Nanobody edits against an Actinomycetes protein-tyrosine-phosphatase

Target, a protein-tyrosine-phosphatase from Actinomycetes: MVIQKRSKPPWEAPMSDSFRILTVCTGNICRSPLAEQLLKSRFQGVDQIEFDSAGTQAMVDDPMPEHSLRIARGLEILDSELHRGKQLTEAHLDAADLILAMDRGHRRQIVELSPRATRKVFTIREFKRLIDVTRDEDLRAEVIASDGTPVGKLRAAVEAARLGRSDLSPLDNPDDDDVIDPYGKFEAVYDASAQQLIPVVEVVASYLRRAMEIG

Starting nanobody (VHH), numbered sequentially along the chain: EVQLVESGGGLVQPGRSLTLSCAASGFTALYYGMGWYRQAPGKQRELVAAIFITRTHYADSVKGRFTISRDNAKNSIYLQMNSLRPEDTALYYCAIPDGVLSPSGGVSDVDYWGQGTQVTVSS

Backbone model:
């Protein structure tokens, strides 16, 4: 009798009932760790959501650069010096419920590494535009149709935003979905990159928190 | 809803000081670039000062006299105006610029404006 090779015990429920956000940039020292840390700070005390970040060509074991650390401290993030860059793997992609790439090149590389990630990967600026066109009634409808758990509501929020893609106008400049890469550049470029990123992260955090409050 | 409410304007003599306040509601001001703009009679609105996280920017005409700051607990920004001159007379607006502080020190378009507070400097 030819029986399957999947031998997990039937009692093995999903390991944590948690929602996982993965942020991705190239080096995992400037953009994606800042996004990860800011998101995490907005969900302190919320056990149902987890955060991670990785790089497509990571500066493995490198800390955040000094300019990035100064920005993080200005956001009142206290442990940014503990971050070390790490290389993106397919396992990171598989574990994530939402993948937020810092630019379109990162999104393309993610899909090439794991095509099944396509439905859950967005550039973060694209995701913000999707949130902007998602009406509260559409978000509410998806959340009400969910299983009503915190994780289920968060998955519904991602689905509501994804469904709004047909309502998006094409960008005049496709680069407007990218967050500037500040690595190796002057302090002013780090500030410009952060200004593109930080308000967008706040919108994403607020949207996800709104979804958890429905019902 | 986003709201910006300016206060602290008034009539002052040249050389004196004033502090403007902008109370923000409907968003967390820490996460956004914010700025002060002014419009003198018959002139276009111009940037005075902007703040984002740890970075500040000032128009050349106010450098060394004006200081922008933020109080995160009160969700507010301030403009301390010292050594005021008659040419500082204007309606002062709090704003959220749409975009980033450029390397040349300017800001892009503005998404949201307050209603303004009048500053008049005259003897």
């Amino acid at each position: 009798m030819v029986i399957q090779k999947r031998s997990k015990p039937p009692w093995e429920a999903p390991m944590s009932d948690s929602f996982r956000i993965l942020t991705v940039c190239t080096g995992n020292i400037c953009r994606s760790p800042l996004a990860e840390q800011l998101l995490k700070s907005r969900f302190q005390g919320v056990d149902q959501i987890e955060f991670d970040s990785a790089g497509t060509q990571a500066m493995v074991d490198d800390p955040m650069p000094e300019h990035s650390l100064r920005i993080a401290r200005g956001l009142e993030i206290l442990d940014s010096e503990l971050h070390r860059g790490k290389q993106l793997t397919e396992a990171h992609l598989d574990a994530a419920d939402l993948i937020l790439a810092m630019d379109r090149g990162h999104r393309r590389q993610i899909v090439e590494l794991s095509p099944r990630a396509t439905r859950k990967v967005f550039t973060i600026r694209e995701f913000k535009r999707l949130i902007d066109v998602t009406r509260d009634e559409d978000l509410r409808a998806e959340v009400i149709a969910s299983d009503g758990t915190p994780v289920g509501k968060l998955r519904a929020a991602v689905e509501a935003a994804r469904l709004g893609r047909s309502d998006l106008s094409p960008l005049d400049n496709p680069d407007d979905d990218d967050v500037i890469d500040p690595y190796g550049k002057f302090e002013a470029v780090y500030d410009a990159s952060a200004q593109q990123l930080i308000p967008v992260v706040e919108v994403v955090a607020s949207y996800l928190r709104r979804a958890m409050e429905i019902g | 809803e986003v709201q910006l409410v300016e206060s602290g304007g008034g009539l002052v003599q040249p050389g004196r000081s004033l502090t403007l306040s902008c109370a923000a509601s409907g968003f967390t001001a820490l996460y956004y670039g914010m700025g002060w703009y002014r419009q003198a009679p018959g002139k276009q609105r111009e940037l005075v000062a902007a703040i984002f996280i740890t970075r500040t920017h000032y128009a050349d005409s106010v450098k060394g006299r004006f200081t922008i700051s933020r109080d995160n607990a009160k969700n507010s920004i301030y403009l301390q105006m010292n050594s005021l001159r008659p040419e500082d007379t204007a309606l002062y607006y709090c704003a959220i610029p749409d975009g980033v502080l450029s390397p040349s020190g300017g800001v892009s378009d503005v998404d949201y404006w307050g209603q303004g507070t009048q500053v008049t400097v005259s003897s």

Every structure and outcome here was predicted by computation, and binding was never measured.

Design 1. R55Q/V100T was predicted to bind much more weakly than the starting sequence, which remained the working design. Binder Arg55, in CDR2, had formed a salt bridge with target Asp191, while Val100, in CDR3, had rested against target Ala192 and Gln196. Glutamine removed the positive charge, and threonine replaced a methyl group with a hydroxyl. The variant could not be placed reliably on the target, so the lost charge pair was only a plausible cause.

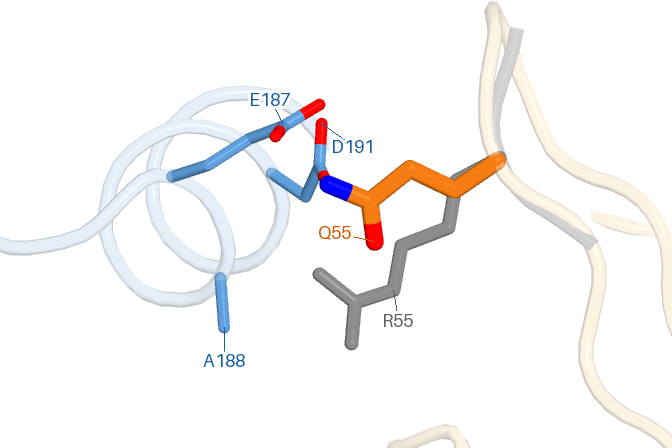
R55Q laid onto the working design's pose, with the old side chain in gray, the new one in orange and target Glu187, Ala188 and Asp191 in blue. Here and below, any dashes link polar atoms that lie close in one sampled model; a bond that most other predictions lack is treated as absent in the text.

Design 2. For L101E, the predicted effect was strongly negative. Leu101 in the binder's CDR3 had made a backbone hydrogen bond to target Gln195. Glutamate has the same backbone atoms, so that contact did not explain the result, and no dependable complex emerged. The side chain may have influenced how this loop sat against the target.

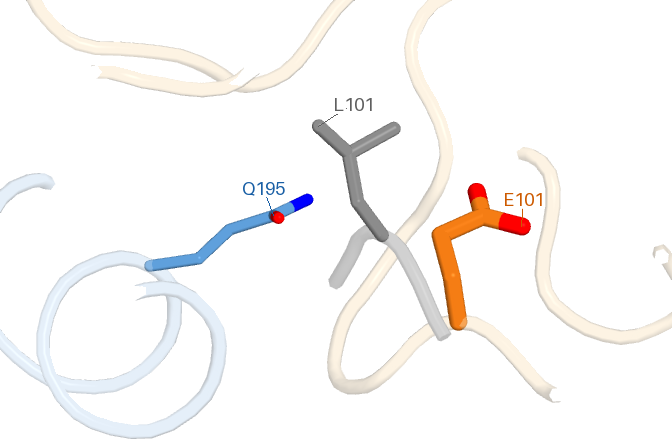
L101E beside target Gln195.

Design 3. Y31R/Y32F was expected to reduce affinity sharply. In CDR1, binder Tyr31 had lain against target Leu38, Arg42, Leu75, Ile198 and Glu202, and its neighbour Tyr32 against target Pro199 and Glu202. Arginine brought a positive charge to a largely hydrophobic patch, a likely mismatch, while phenylalanine removed only a hydroxyl. The new contacts were uncertain, and the edits' effects could not be separated.

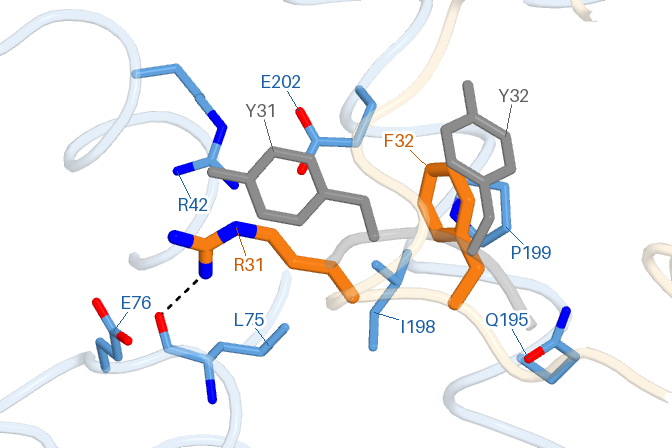
Y31R/Y32F among target Arg42, Leu75, Ile198, Pro199 and Glu202.

Design 4. With V100T/P103G, the nanobody was predicted to bind more weakly. Both edits lay in CDR3, where Val100 had met target Ala192 and Gln196 and Pro103 had just grazed target Ala188. Threonine is more polar than valine, and glycine frees a backbone that proline restrains. The pair may have unsettled this version of the loop, but the model gave no trustworthy arrangement to check.

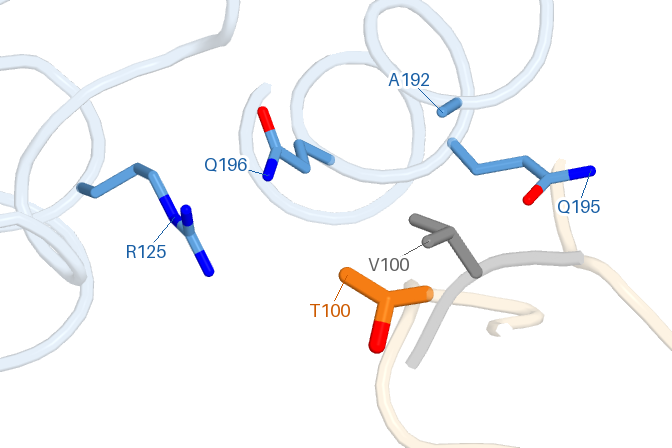
V100T near target Arg125, Ala192, Gln195 and Gln196.

Design 5. R55G/P103M had a negative predicted effect. Glycine deleted the binder side chain that had paired with target Asp191, and methionine replaced the proline near target Ala188 with a long, flexible chain. The binding position was left unresolved. As in design 1, the result was consistent with a useful Arg55 salt bridge, although a second edit again clouded the comparison.

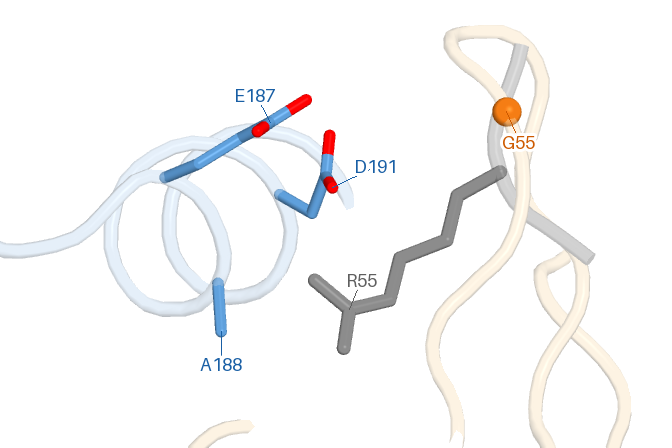
R55G opposite target Glu187, Ala188 and Asp191.

Design 6. The triple edit L30Y/Y32M/V100T was expected to reduce affinity greatly. Binder Leu30 had made a hydrophobic contact with target Leu75, and tyrosine added bulk there. Methionine removed the flat ring beside target Pro199, and threonine added polarity beside target Ala192. With CDR1 and CDR3 both altered and no credible complex to inspect, no single edit could be blamed.

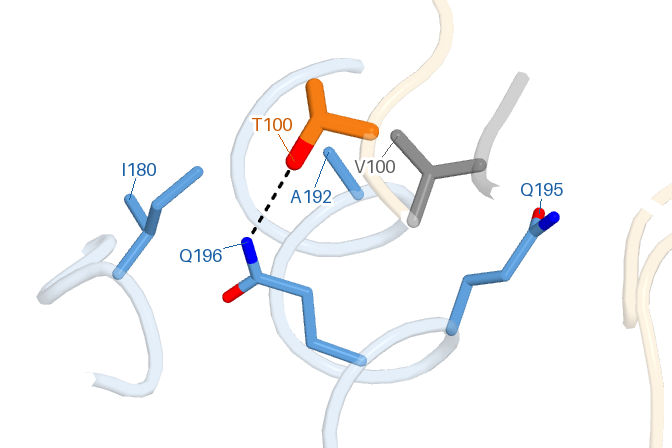
V100T with target Ile180, Ala192, Gln195 and Gln196.

Design 7. Much weaker binding was predicted for F52N/V100Y. Binder Phe52, in CDR2, had covered Ala194, Gln195 and Ile198 on a target helix. The small, polar asparagine probably could not cover that surface as well, while tyrosine needed more room than Val100 had occupied. Either could have contributed, and the variant found no well-defined position.

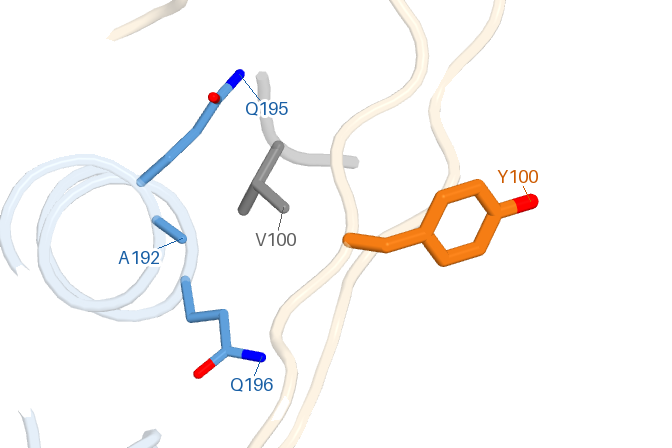
V100Y laid onto the working design's pose, near target Ala192, Gln195 and Gln196.

Design 8. The predicted effect of Y31H/R55K was strongly negative. Histidine kept a ring at binder position 31 but offered a smaller, more polar one to target Leu75 and Ile198. Lysine kept the charge that had faced target Asp191 but lacked arginine's broad guanidinium group. The new contacts could not be established, but a similar side chain was apparently insufficient at one or both sites.

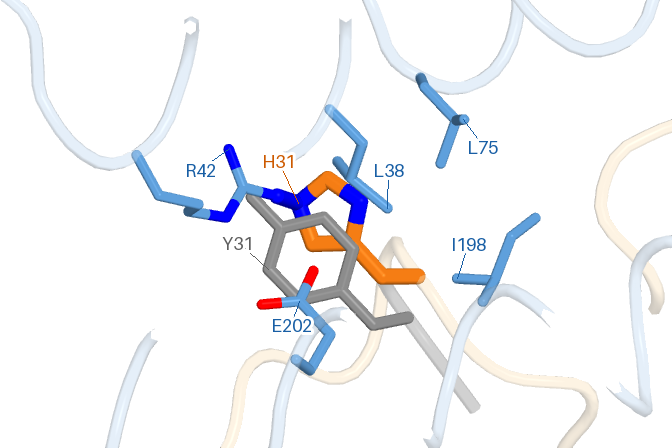
Y31H among target Leu38, Arg42, Leu75, Ile198 and Glu202.

Design 9. L101A was expected to reduce affinity. Alanine could in principle have kept the backbone hydrogen bond to target Gln195, yet the complex became uncertain. The old contact therefore offered no explanation. Taken with design 2, the result suggested that leucine helped support the starting CDR3 conformation, where shortening it cost less than making it acidic.

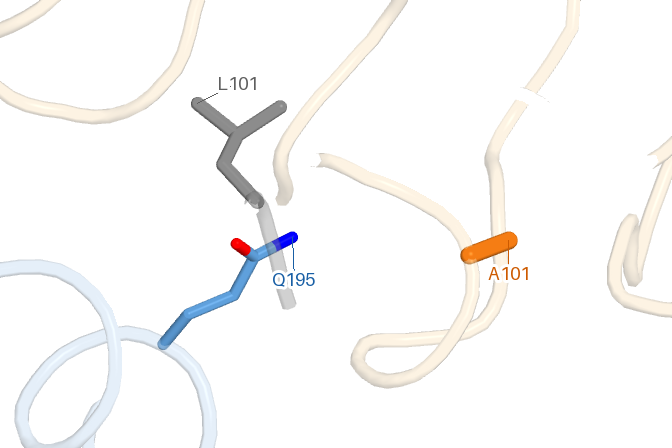
L101A laid onto the working design's pose, beside target Gln195.

Design 10. F52M was predicted to bind far more weakly. Methionine preserved the hydrophobic character of the binder residue that had faced target Ala194, Gln195 and Ile198, but no convincing placement resulted. Because this edit came alone, it suggested that hydrophobicity was not enough and that the rigid, flat ring of Phe52 suited the helix surface.

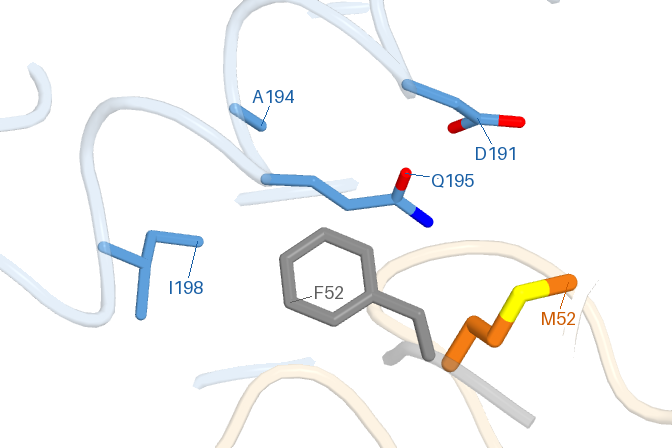
F52M against target Asp191, Ala194, Gln195 and Ile198.

Design 11. Y31N/I53M/L101Y had a large negative predicted effect, leaving the starting sequence as the working design. Asparagine removed the binder's ring beside target Leu75 and Ile198. Methionine replaced the branched Ile53 of CDR2, which had nestled against target Ile71, Gly74 and Leu75, and tyrosine enlarged the residue whose backbone had bonded to target Gln195. The modelled complex was too uncertain to apportion the loss.

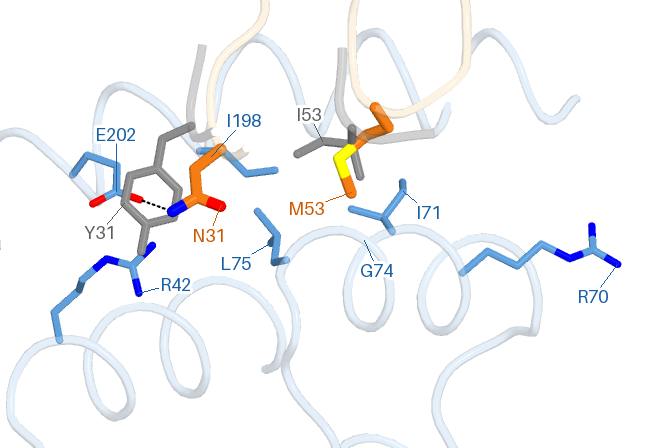
Y31N/I53M near target Ile71, Gly74, Leu75, Ile198 and Glu202.

Design 12. P97I/G99V was predicted to bind more tightly and became the working design. In CDR3, Pro97 had made no lasting target contact, whereas Ile97 formed a backbone hydrogen bond to target Gln195. Val99 laid its side chain against that glutamine, replacing the backbone bond from Gly99. Binder Leu101 also lost its bond to Gln195, and Val100 lost contact with target Ala192. The loop appeared to have rearranged, plausibly because replacing proline and glycine changed the backbone shapes available to it.

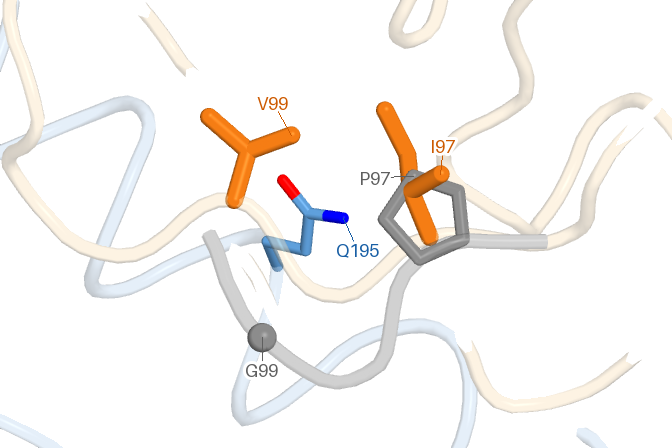
P97I/G99V around target Gln195, with the old binder laid onto the new pose.

Design 13. V99L was expected to enhance affinity and was carried forward. Valine had reached only target Gln195, but the longer leucine also covered Asp191 and Ala192, a helical turn away. Binder Tyr31 gained a hydrogen bond to target Glu202, Gly33 gained a backbone bond to target Gln195, and Phe52 reached target Asp191. Some packing was lost, between binder Tyr31 and target Leu38 and between binder Arg55 and target Asp191. The extra reach probably helped all three CDRs settle along the helix.

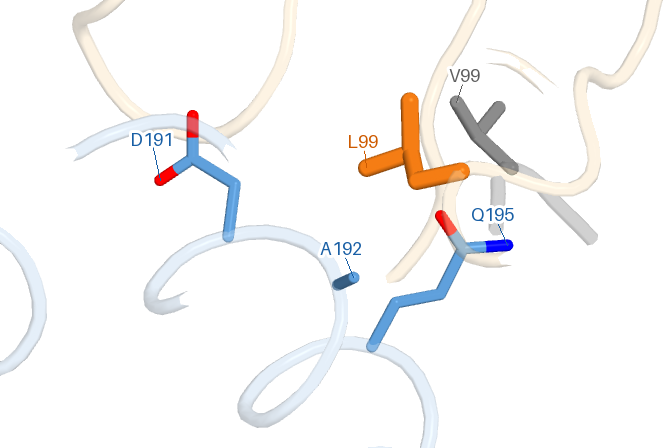
V99L against target Asp191, Ala192 and Gln195.

Design 14. Applied to this working design, V100T/P103G had a positive predicted effect, and both edits were kept. Binder Thr100 touched target Ile180, Ala192 and Gln196, just as Val100 did by this stage, and position 103 stayed clear of the target before and after. The contacts did not account for the gain. The same pair had been unfavorable in design 4, so its effect depended on the intervening edits at positions 97 and 99, perhaps through the shape of CDR3.

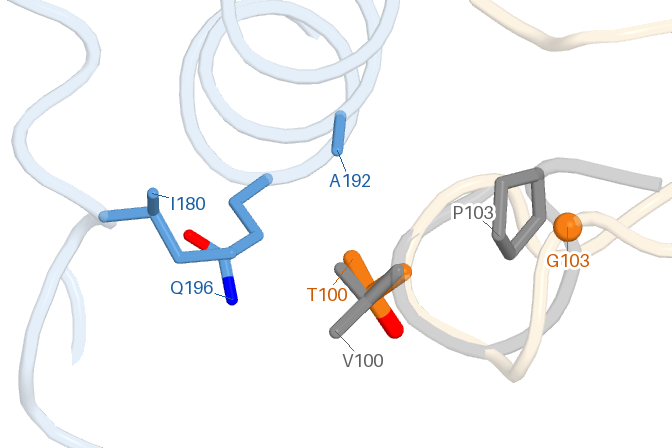
V100T/P103G with target Ile180, Ala192 and Gln196.

Design 15. Y31F/G33A was predicted to bind more weakly and was dropped. Binder Phe31 stayed against target Leu75, Ile198 and Glu202 but lost tyrosine's hydrogen bond to Glu202 and its contact with Pro199. Ala33, also in CDR1, only brushed target Gln195, where Gly33 had made a backbone hydrogen bond. Binder Tyr32 also lost contact with that glutamine, although Leu99 gained a backbone bond to it. The missing hydroxyl, crowding by the added methyl group, or both could have been responsible.

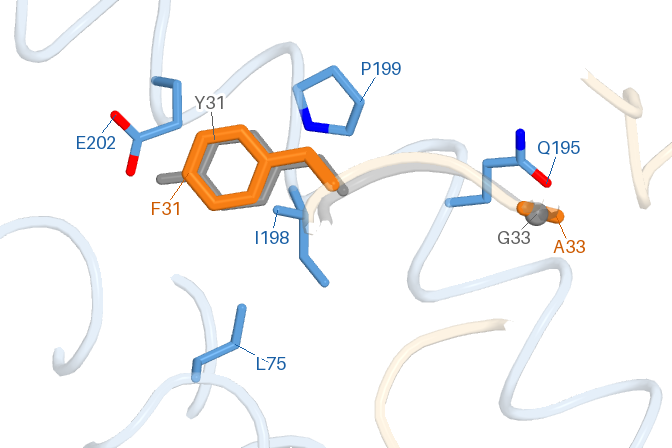
Y31F/G33A near target Leu75, Gln195, Ile198, Pro199 and Glu202.

Design 16. I97P/L99G/T100V restored three starting residues and was expected to reduce affinity greatly, so it was not kept. Binder Pro97 lost the backbone bond to target Gln195, Gly99 gave up leucine's coverage of target Asp191 and Ala192, and Val100 merely skimmed target Gln195. Binder Leu101 regained its bond to that glutamine and Tyr31 returned to target Leu38 and Arg42, but CDR1 lost its hydrogen bonds to target Gln195 and Glu202. This supported the idea that the edited CDR3 helped position CDR1.

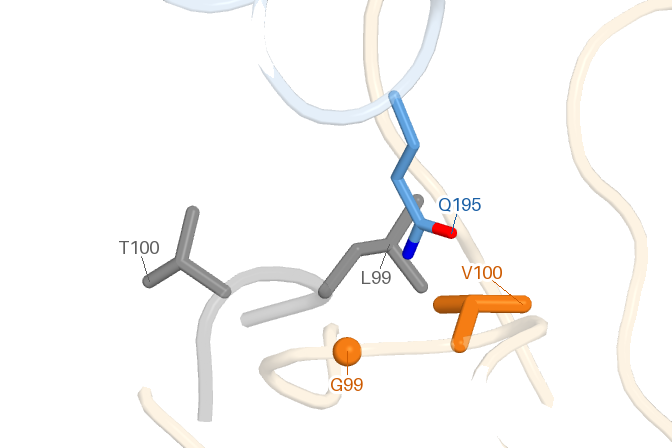
L99G/T100V beside target Gln195, with the old binder laid onto the new pose.

Design 17. Tighter binding was predicted for D98N/L101E/G105L, which became the working design. Binder Leu101 had no longer held a persistent contact, but Glu101 lay against target Ile180 and Val189 and formed a salt bridge with Lys185 in a target loop. Binder Asn98, like the aspartate before it, only grazed target Gln195, position 105 remained off the interface, and Thr100 lost contact with target Ala192 and Gln196. The new charge pair was the most visible explanation, though it was not isolated. Given design 2, glutamate probably needed the other CDR3 changes to reach the lysine.

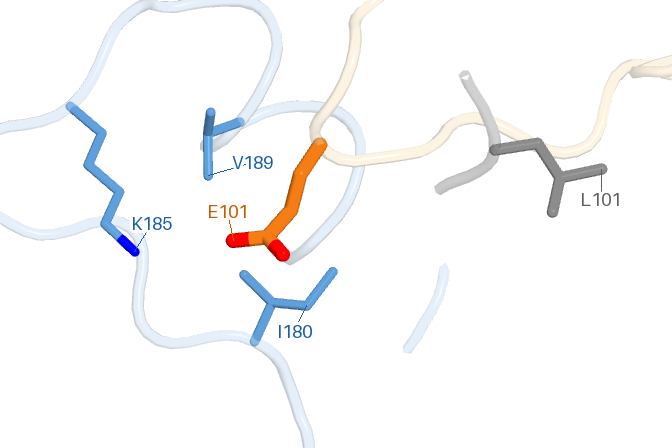
L101E with target Ile180, Lys185 and Val189, the old binder laid onto the new pose.

Design 18. Y31F/T54V left predicted affinity about the same, and the working design was retained. Binder Phe31 kept its contacts with target Leu75, Ile198 and Glu202 without the hydrogen bond. In CDR2, both threonine and valine at position 54 made only glancing contact with target Arg70 and Gly74. Unless valine had offset a loss, the tyrosine hydroxyl contributed little, which made G33A the likelier cause of the decline in design 15.

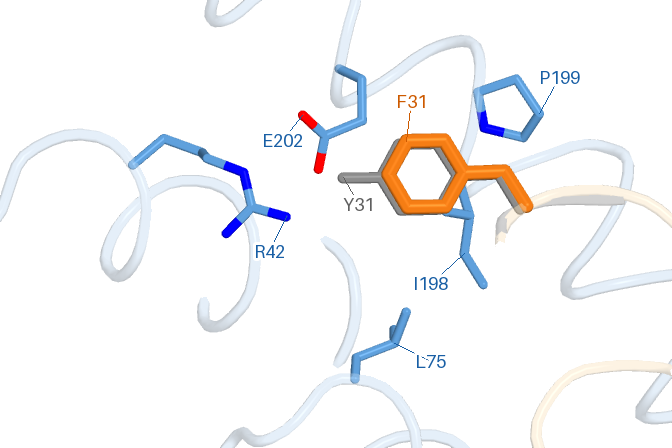
Y31F among target Arg42, Leu75, Ile198, Pro199 and Glu202.

Design 17 was the best overall. It carried P97I/D98N/G99L/V100T/L101E/P103G/G105L, all in CDR3, and was predicted to bind far more tightly than the starting nanobody, with a confidently modelled interface.

Final sequence: EVQLVESGGGLVQPGRSLTLSCAASGFTALYYGMGWYRQAPGKQRELVAAIFITRTHYADSVKGRFTISRDNAKNSIYLQMNSLRPEDTALYYCAIINLTESGSLGVSDVDYWGQGTQVTVSS

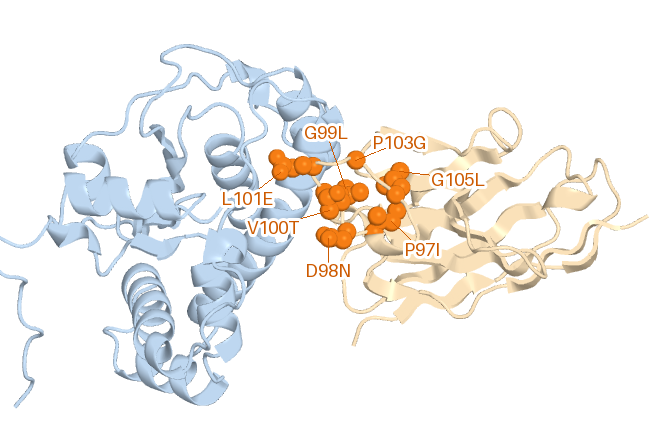
The final complex, with the target in pale blue, the binder in pale orange and the side chains that differ from the start as orange spheres.

The predictions favored a binder that gathered its three CDRs around the target helix bearing Gln195. That glutamine made hydrogen bonds with the backbones of binder Gly33 and Ile97 and was surrounded by binder Tyr32, Phe52 and Leu99. Single edits gave the clearest preferences: phenylalanine over methionine at position 52, and leucine over the shorter valine at position 99.

On one side, target Leu75 and Ile198 appeared to suit a large aromatic ring at binder position 31, with its hydroxyl probably optional, while the aliphatic binder residues Leu30 and Ile53 also covered Leu75. On the other side, the models favored complementary charges: binder Arg55 with target Glu187 and Asp191, despite the nearby target Arg70, and binder Glu101 with target Lys185, the latter only in the remodelled CDR3.

Designs were predicted to fare worse when they put polar or charged residues at binder positions 31 or 52, replaced Arg55 or Tyr32, enlarged Gly33, or restored Pro97 and Gly99, although that evidence came from combined edits. The predictions also favored treating CDR3 as a unit, since edits that were unfavorable in the starting loop belonged to the best design once their neighbours had changed.